Mutating a minibinder against a DUF2690 domain-containing protein

Target, a DUF2690 domain-containing protein from Actinomycetes: MHTKRWIPGLAATAVLLTGGGTAFADTSTPPTVSTAHATTTAASCNGNNCNGRDPIQAGCSGDAVTQYTLGTSVGTLEHRYSRTCNASWARITNSRAGTWFYVQGCYNSYVQTYNVPPGYNNAYTNMIPGGGPTIRVGDLAGHGPC

Starting binder, the first reference: PSEDELLRRQRLELQHDNQPLRNLLAVVEAMAAAGGAAPGQQQHQQQPAAAQAGNTPEAIREIRRVILQHIRENTEEIREIEEELERRRRQQ

Modelled complex:
């Protein structure tokens, strides 16, 4: 009887991924009057025409949030999403040169892949359209859910 | 949730995983045909192009092998779950 699962239990245990990323702490004085204007590069694509484009060049990285994070044996994956661009990409950190990783749609054929370049321990892919739970990121050691 | 419900959820996850794996495989096959470069990808402005990141024929074969193995494993596990659910139905 075949009992091995591709998805090791590390992601199957419940979901502490609720961090859709928002709640920073809790400092008790909200009126920090930091007028620090977030520098946003104007987005140059939205949805389908972001496909295959570099998120930094397209101006999508300035409002990006991490929808979830997943550790694998070859790195730490993040599903990055820009609401302004309505597009997603994968970021990997704590990795090594040569690591192949990707972002893909669960229910469509959008895929972008990349390899961590020589001399680097982190990288990111180009974008695919969309966000939310129908997008996953992965490497050869594991991937997020569909 | 009942154990039957957990098995049905697992089967559904596996079924939904095989199509994205086939989509990945299609991209890897296109990379192989293009000499290691991912097709249709704009060059990164802040990172080297993917072909320069070392998609050797050997690396592409390993990527393909791993993806195909996952599809095989999912398909086998789906069949095992279906057999177990049928066995449980007959005991009820």
């Amino acid at each position: 009887m075949h009992t091995k699962r591709w998805i090791p239990g590390l992601a199957a245990t419940a979901v502490l991924l609720t961090g859709g990323g928002t709640a920073f702490a809790d400092t008790s004085t909200p009126p920090t009057v930091s007028t620090a204007h977030a520098t946003t590069t104007a987005a140059s694509c939205n949805g389908n025409n972001c496909n295959g484009r570099d998120p930094i060049q397209a101006g999508c990285s300035g409002d990006a949030v991490t929808q979830y994070t997943l550790g694998t044996s070859v790195g730490t994956l993040e599903h990055r999403y820009s609401r302004t661009c309505n597009a997603s990409w994968a970021r990997i950190t704590n990795s090594r040169a040569g690591t192949w990783f990707y972002v893909q749609g669960c229910y469509n054929s959008y895929v972008q892949t990349y390899n961590v370049p020589p001399g680097y321990n982190n990288a990111y892919t180009n974008m695919i359209p969309g966000g939310g739970p129908t997008i996953r990121v992965g490497d050869l050691a594991g991937h997020g859910p569909c | 949730p009942s154990e039957d419900e957990l098995l049905r959820r697992q089967r559904l996850e596996l079924q939904h995983d095989n199509q994205p794996l086939r989509n990945l495989l299609a991209v890897v096959e296109a990379m192989a045909a293009a000499g290691g470069a991912a097709p249709g990808q704009q060059q990164h402005q802040q990172q080297p192009a993917a072909a320069q990141a070392g998609n050797t024929p050997e690396a592409i074969r390993e990527i393909r092998r791993v993806i195909l193995q996952h599809i095989r494993e999912n398909t086998e596990e789906i069949r095992e779950i279906e057999e177990e659910l049928e066995r449980r139905r007959r005991q009820q």

All structures and changes in binding described here are computed predictions, not laboratory measurements.

1. Binder Val27, in helix 1, rests against target Val111. What does p.Val27Met do? Prediction: The modelled interface is about as good as before, and the reference stays. The binder shifts, but methionine still meets target Val111, so its extra length seems to add little.

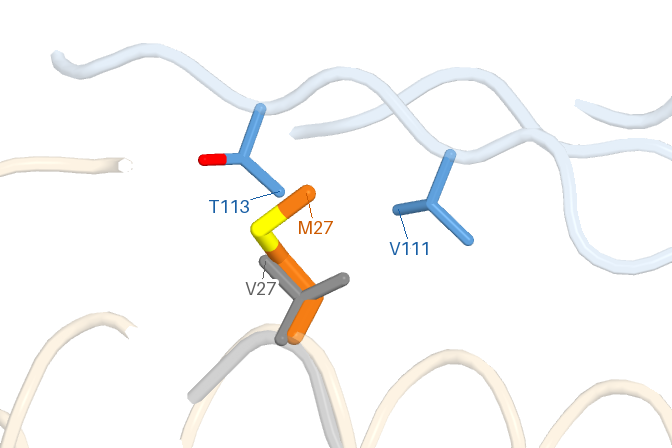
The p.Val27Met site, with the old side chain in gray, the new one in orange, and target Val111 and Thr113 in blue. Dashes in these pictures mark polar contacts in a single prediction; the description keeps to bonds found in a majority of the models.

2. Ala38, in a binder loop, grazes target Thr113. What follows from p.Ala38Gly? Prediction: Predicted affinity hardly changes, and the mutation is dropped. Glycine makes no lasting contact. As the binder shifts, its Gln41 and Gln42 lose hydrogen bonds to target Gln112 and Gly52, which suggests that these bonds are dispensable.

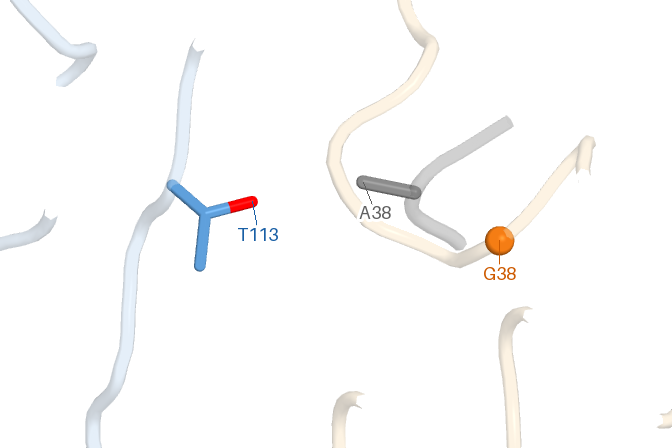
The p.Ala38Gly site beside target Thr113.

3. In binder helix 4, Glu77 forms a salt bridge with target Arg5, while Glu80 has no stable partner. How do p.Glu77Pro and p.Glu80Phe fare together? Prediction: The design is predicted to bind about as well as the reference, and neither mutation is kept. The binder moves, and neither new residue holds on to the target. The salt bridge appears to matter little.

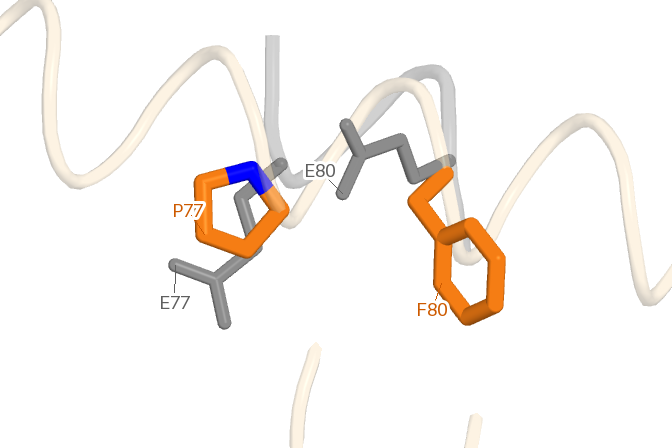
The p.Glu77Pro and p.Glu80Phe sites, with the old binder overlaid on the new pose and no target residue near enough to draw.

4. Binder Leu24, in helix 1, lies against Tyr102, Gln104 and Val111 on the target's strands. What happens with p.Leu24Phe? Prediction: Predicted affinity decreases sharply, so leucine stays. The binder can no longer be placed reliably on the target. Phenylalanine is also hydrophobic, so the likely problem is the size and shape of its rigid ring.

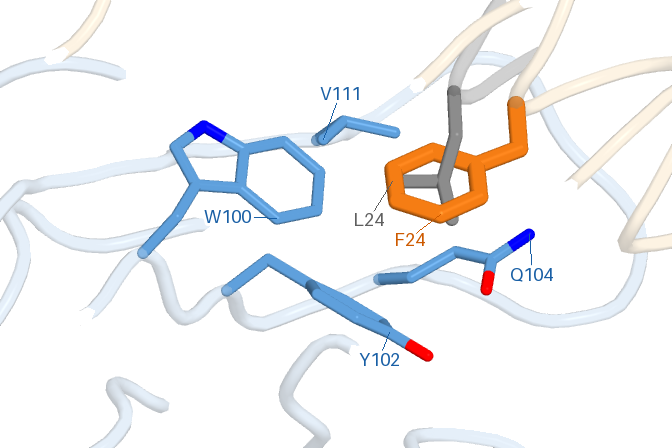
The p.Leu24Phe site among target Trp100, Tyr102, Gln104 and Val111.

5. Binder Glu80, in helix 4, makes no consistent contact with the target. What is the effect of p.Glu80Val? Prediction: The modelled interface holds level, and the reference stands. Valine finds no partner either, though the binder shifts and its Gln42 loses a hydrogen bond to target Gln57. As in step 3, the side chain at position 80 seems unimportant.

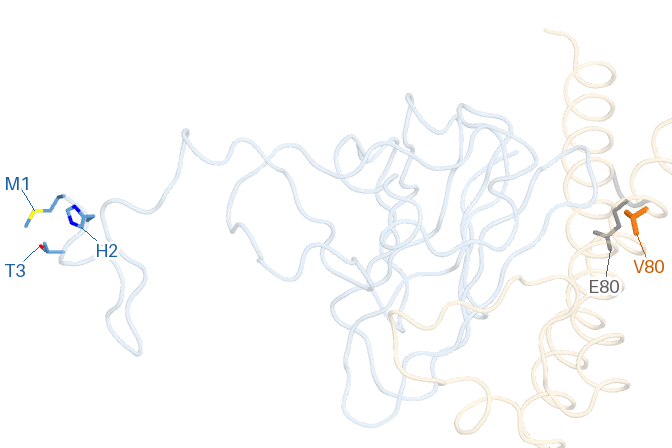
The p.Glu80Val site with target Met1, His2 and Thr3.

6. His44, in a binder loop, hydrogen-bonds to target Asp54, Asn126 and the Tyr124 backbone, and lies against Tyr114 and the stretch from Tyr124 to Asn126. Binder Ile63, in helix 4, touches target Trp100 and Leu140. What comes of p.His44Ile with p.Ile63Arg? Prediction: The design is predicted to bind better and becomes the reference. Ile44 touches only target Arg53, while Arg63 keeps the isoleucine's contacts and adds a hydrogen bond to target Asn115. The binder resettles, gaining hydrogen bonds from its Gln47 to the target Thr113 backbone and from its Ala51 backbone to Asn115, while some other contacts lapse. Arginine may suit this spot because its stem can cover hydrophobic surface while its tip reaches a polar partner, but neither mutation can be credited alone.

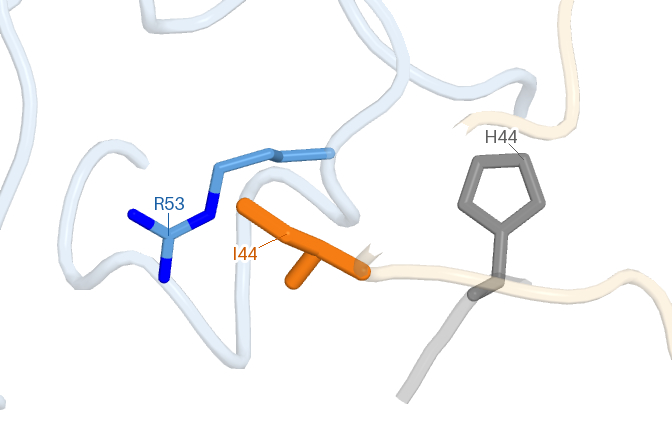
The p.His44Ile site near target Arg53, with the old binder overlaid on the new pose.

7. Binder Leu24 now sits against target Trp100 and Tyr102, and binder Ile44 against target Arg53. What do p.Leu24Gln and p.Ile44Leu do? Prediction: The modelled interface deteriorates severely, and both are discarded. No dependable binding arrangement emerges. Putting a polar amide against the aromatic patch is a plausible cause, although the loop mutation may contribute.

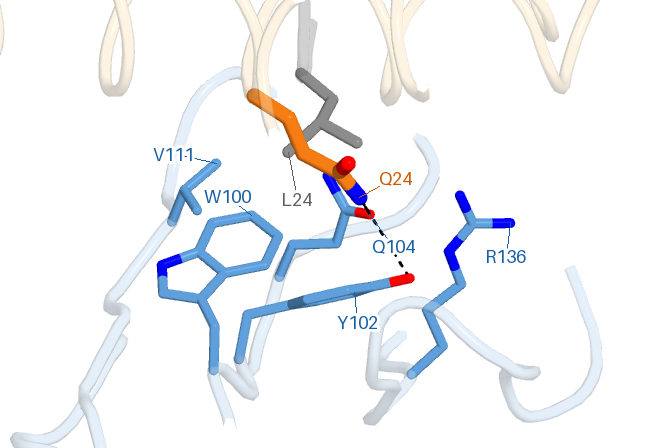
The p.Leu24Gln site with target Trp100, Tyr102, Gln104, Val111 and Arg136.

8. Binder Gly54, in helix 3, is just within reach of target Asn115. How does p.Gly54Ala fare? Prediction: Predicted affinity is essentially unchanged, and glycine stays. Alanine settles against Asn115, but a methyl group probably covers too little surface to matter.

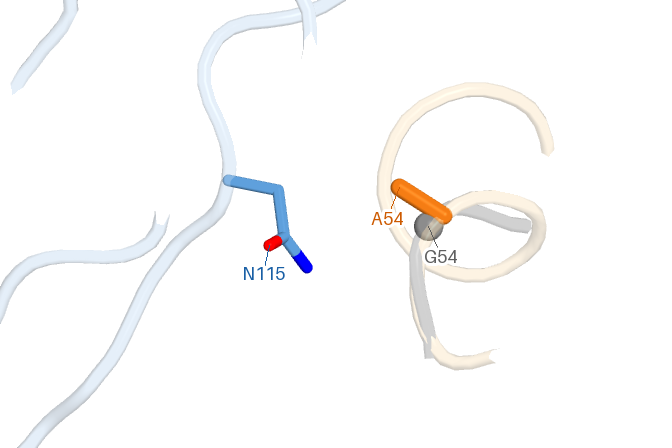
The p.Gly54Ala site beside target Asn115.

9. Binder Pro20, in helix 1, contacts target Cys106 and Arg136 and hydrogen-bonds through its backbone to target Gln104. What follows from p.Pro20Glu? Prediction: The design is predicted to bind far worse and is set aside. Glutamate keeps the backbone bond and the Cys106 contact but loses Arg136, forming no salt bridge despite the opposite charges. Binder His70 also parts from target His143. The site may favor nonpolar packing, since a charged group is costly to shield from water.

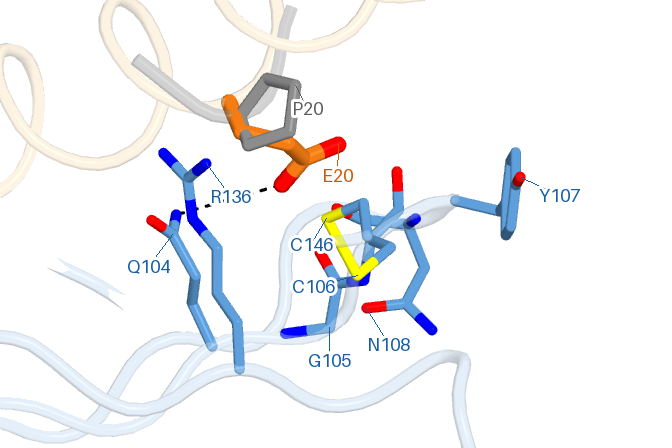
The p.Pro20Glu site with target residues including Gln104, Cys106, Arg136 and Cys146.

10. In binder helix 1, Asn23 hydrogen-bonds to the backbone of target Asn108, and Leu24 meets target Trp100 and Tyr102. What happens with p.Asn23Leu and p.Leu24Trp? Prediction: Predicted affinity decreases steeply, and the reference is retained. The binder's position becomes too uncertain to read contacts from. Tryptophan is probably too bulky, in line with step 4, though leucine's lack of a hydrogen-bonding side chain at position 23 could also count.

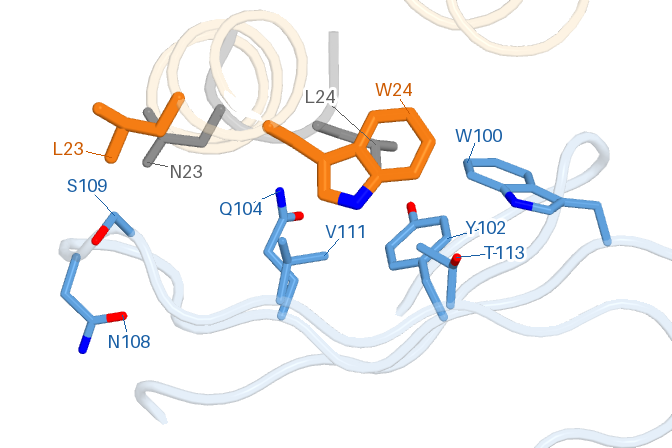
The p.Asn23Leu and p.Leu24Trp sites with target residues including Trp100, Tyr102, Asn108 and Ser109.

11. Binder Gly40, in helix 2, has no regular partner on the target. What does p.Gly40Met do? Prediction: The design is predicted to bind much as before, and the mutation is not kept. Methionine also fails to engage the target. A new hydrogen bond from the binder's Gln42 backbone to target Gln112 brings no evident benefit.

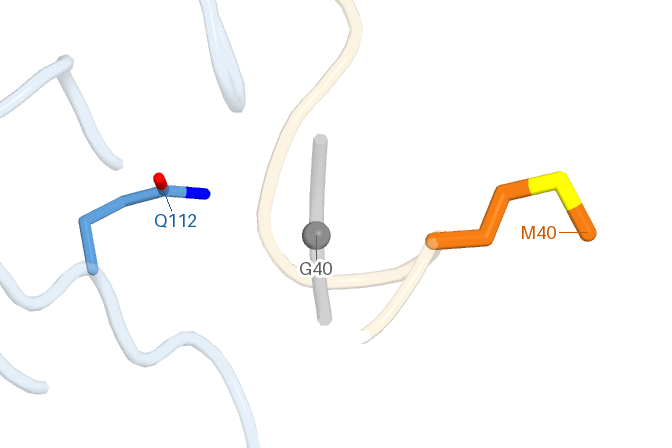
The p.Gly40Met site near target Gln112.

12. Binder Pro48, in helix 3, leans on target Tyr114. What is the effect of p.Pro48Val? Prediction: The modelled interface deteriorates, so proline stays. Valine only brushes Tyr114, and in the shifted complex binder Gln47 loses its hold on target Thr113 and Tyr114. New contacts from binder Gln43 and Ala51 do not compensate. Proline's constrained ring may help position this segment.

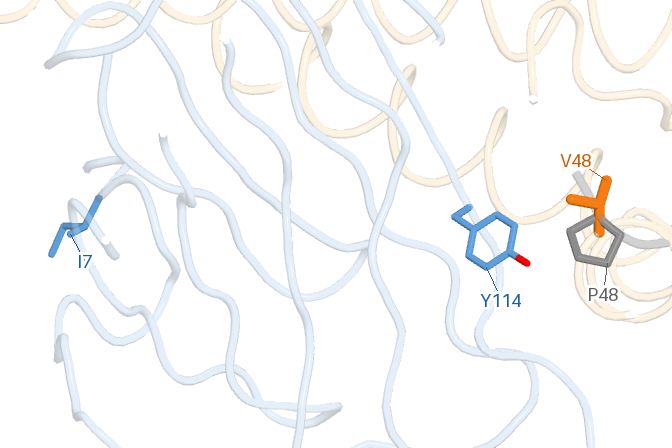
The p.Pro48Val site with target Ile7 and Tyr114.

13. Binder Leu24 contacts target Trp100 and Tyr102, while Gln42, in binder helix 2, skims target Asn51. How do p.Leu24Val and p.Gln42Leu fare? Prediction: Predicted affinity stays about level, and neither is carried forward. Val24 keeps both aromatic partners, Leu42 makes no lasting contact, and binder His16 leaves target Tyr107. Together with steps 4, 7 and 10, this suggests that position 24 needs a modestly sized aliphatic side chain.

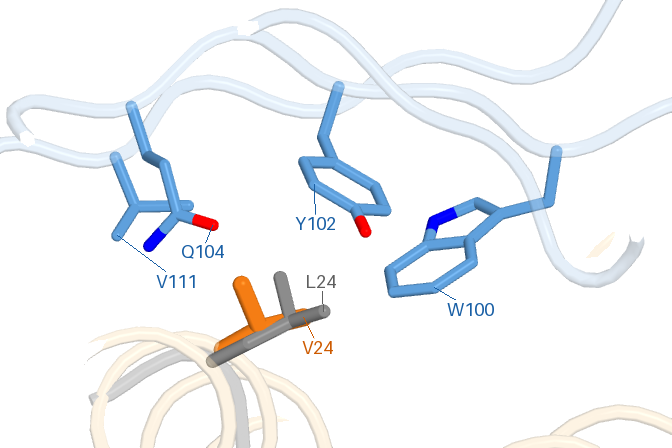
The p.Leu24Val site among target Trp100, Tyr102, Gln104 and Val111.

14. Binder Pro20 lies against target Cys106 and Arg136, with its backbone bonded to target Gln104. What comes of p.Pro20Leu? Prediction: Predicted affinity increases, and this design becomes the reference. Leucine preserves all those contacts. Nearby, binder His16 gains packing against target Cys106 and Cys146 and a hydrogen bond to the Cys106 backbone, although binder His70 loses target His143. Leucine probably fills the site better without glutamate's charge, and replacing proline may also let the helix sit more comfortably.

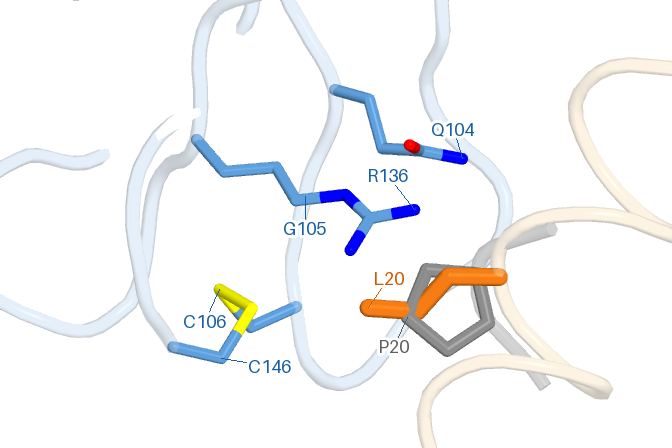
The p.Pro20Leu site with target Gln104, Gly105, Cys106, Arg136 and Cys146.

15. Binder Val27 touches target Val111, and Ala50, in binder helix 3, has a faint contact with target Pro117. What do p.Val27Tyr and p.Ala50Val do? Prediction: The modelled interface is neither better nor worse, and the reference stands. Tyr27 reaches target Thr113 as well as Val111, but Val50 has no stable partner, and binder Gln47 and Ala51 lose contacts around target Tyr114. Gains and losses may cancel, or position 27 may simply be tolerant, as step 1 suggests.

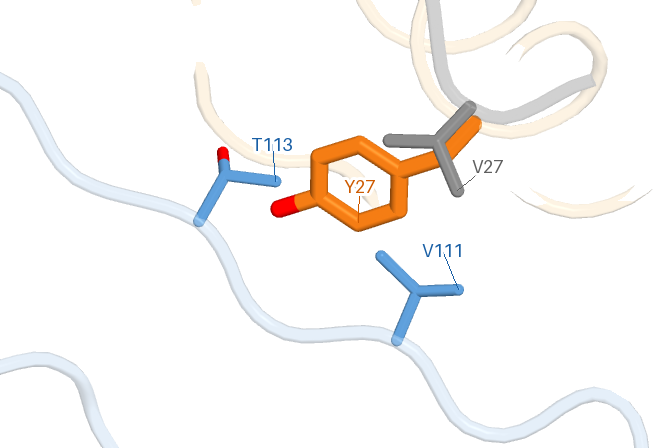
The p.Val27Tyr site beside target Val111 and Thr113.

16. Binder Leu21, in helix 1, and Gln41, in helix 2, make only glancing contact with target Arg136 and Gly52, respectively. What follows from p.Leu21Tyr with p.Gln41Tyr? Prediction: The modelled interface improves, and both mutations enter the reference. Tyr21 hydrogen-bonds to target His143, while Tyr41 hydrogen-bonds to target Thr113 and lies against it and Tyr114. The binder shifts so that its Ile44 meets target Tyr114 and Tyr124 and its Gly40 backbone bonds to target Asn126, while its Gln47 and Ile67 give up contacts. Tyrosine's ring and hydroxyl plausibly suit these partly aromatic, partly polar surfaces, but each mutation's share is unknown.

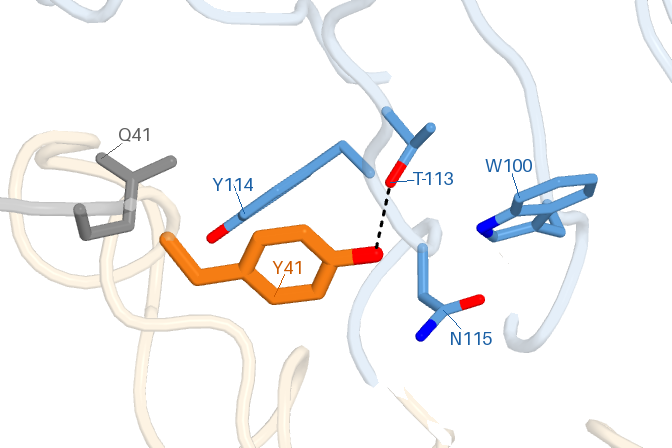
The p.Gln41Tyr site with target Trp100, Thr113, Tyr114 and Asn115, the old binder overlaid on the new pose.

The best design comes from step 16 and carries p.Pro20Leu, p.Leu21Tyr, p.Gln41Tyr, p.His44Ile and p.Ile63Arg. It is predicted to bind far better than the starting binder, and its interface is modelled with confidence.

Final binder: PSEDELLRRQRLELQHDNQLYRNLLAVVEAMAAAGGAAPGYQQIQQQPAAAQAGNTPEAIRERRRVILQHIRENTEEIREIEEELERRRRQQ

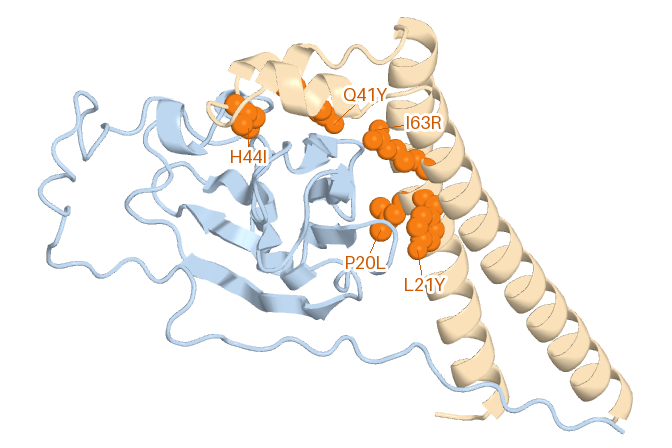
The whole final complex, with the target in pale blue, the binder in pale orange and the side chains that differ from the start as orange spheres.

For this target, the predictions favor a binder whose helix 1 presents aliphatic side chains: leucine at position 20 against target Cys106 and Arg136, and leucine or valine at 24 against target Trp100 and Tyr102. Around them, binder Asp17 forms a salt bridge with target Arg136, and binder His16 and Asn23 hydrogen-bond to the target's backbone.

They also favor long side chains with polar tips: binder Tyr21 reaching target His143, Tyr41 on target Thr113 and Tyr114, and Arg63 spanning target Trp100, Leu140 and Asn115, alongside a hydrophobic Ile44 on target Tyr114 and Tyr124. The support for these comes only from paired mutations.

The predictions argue against glutamate at binder position 20, an aromatic ring or probably a polar group at 24, and valine in place of Pro48. They show little to gain from enlarging residue 27 or from the mutations tried at 38, 40, 54, 77 and 80.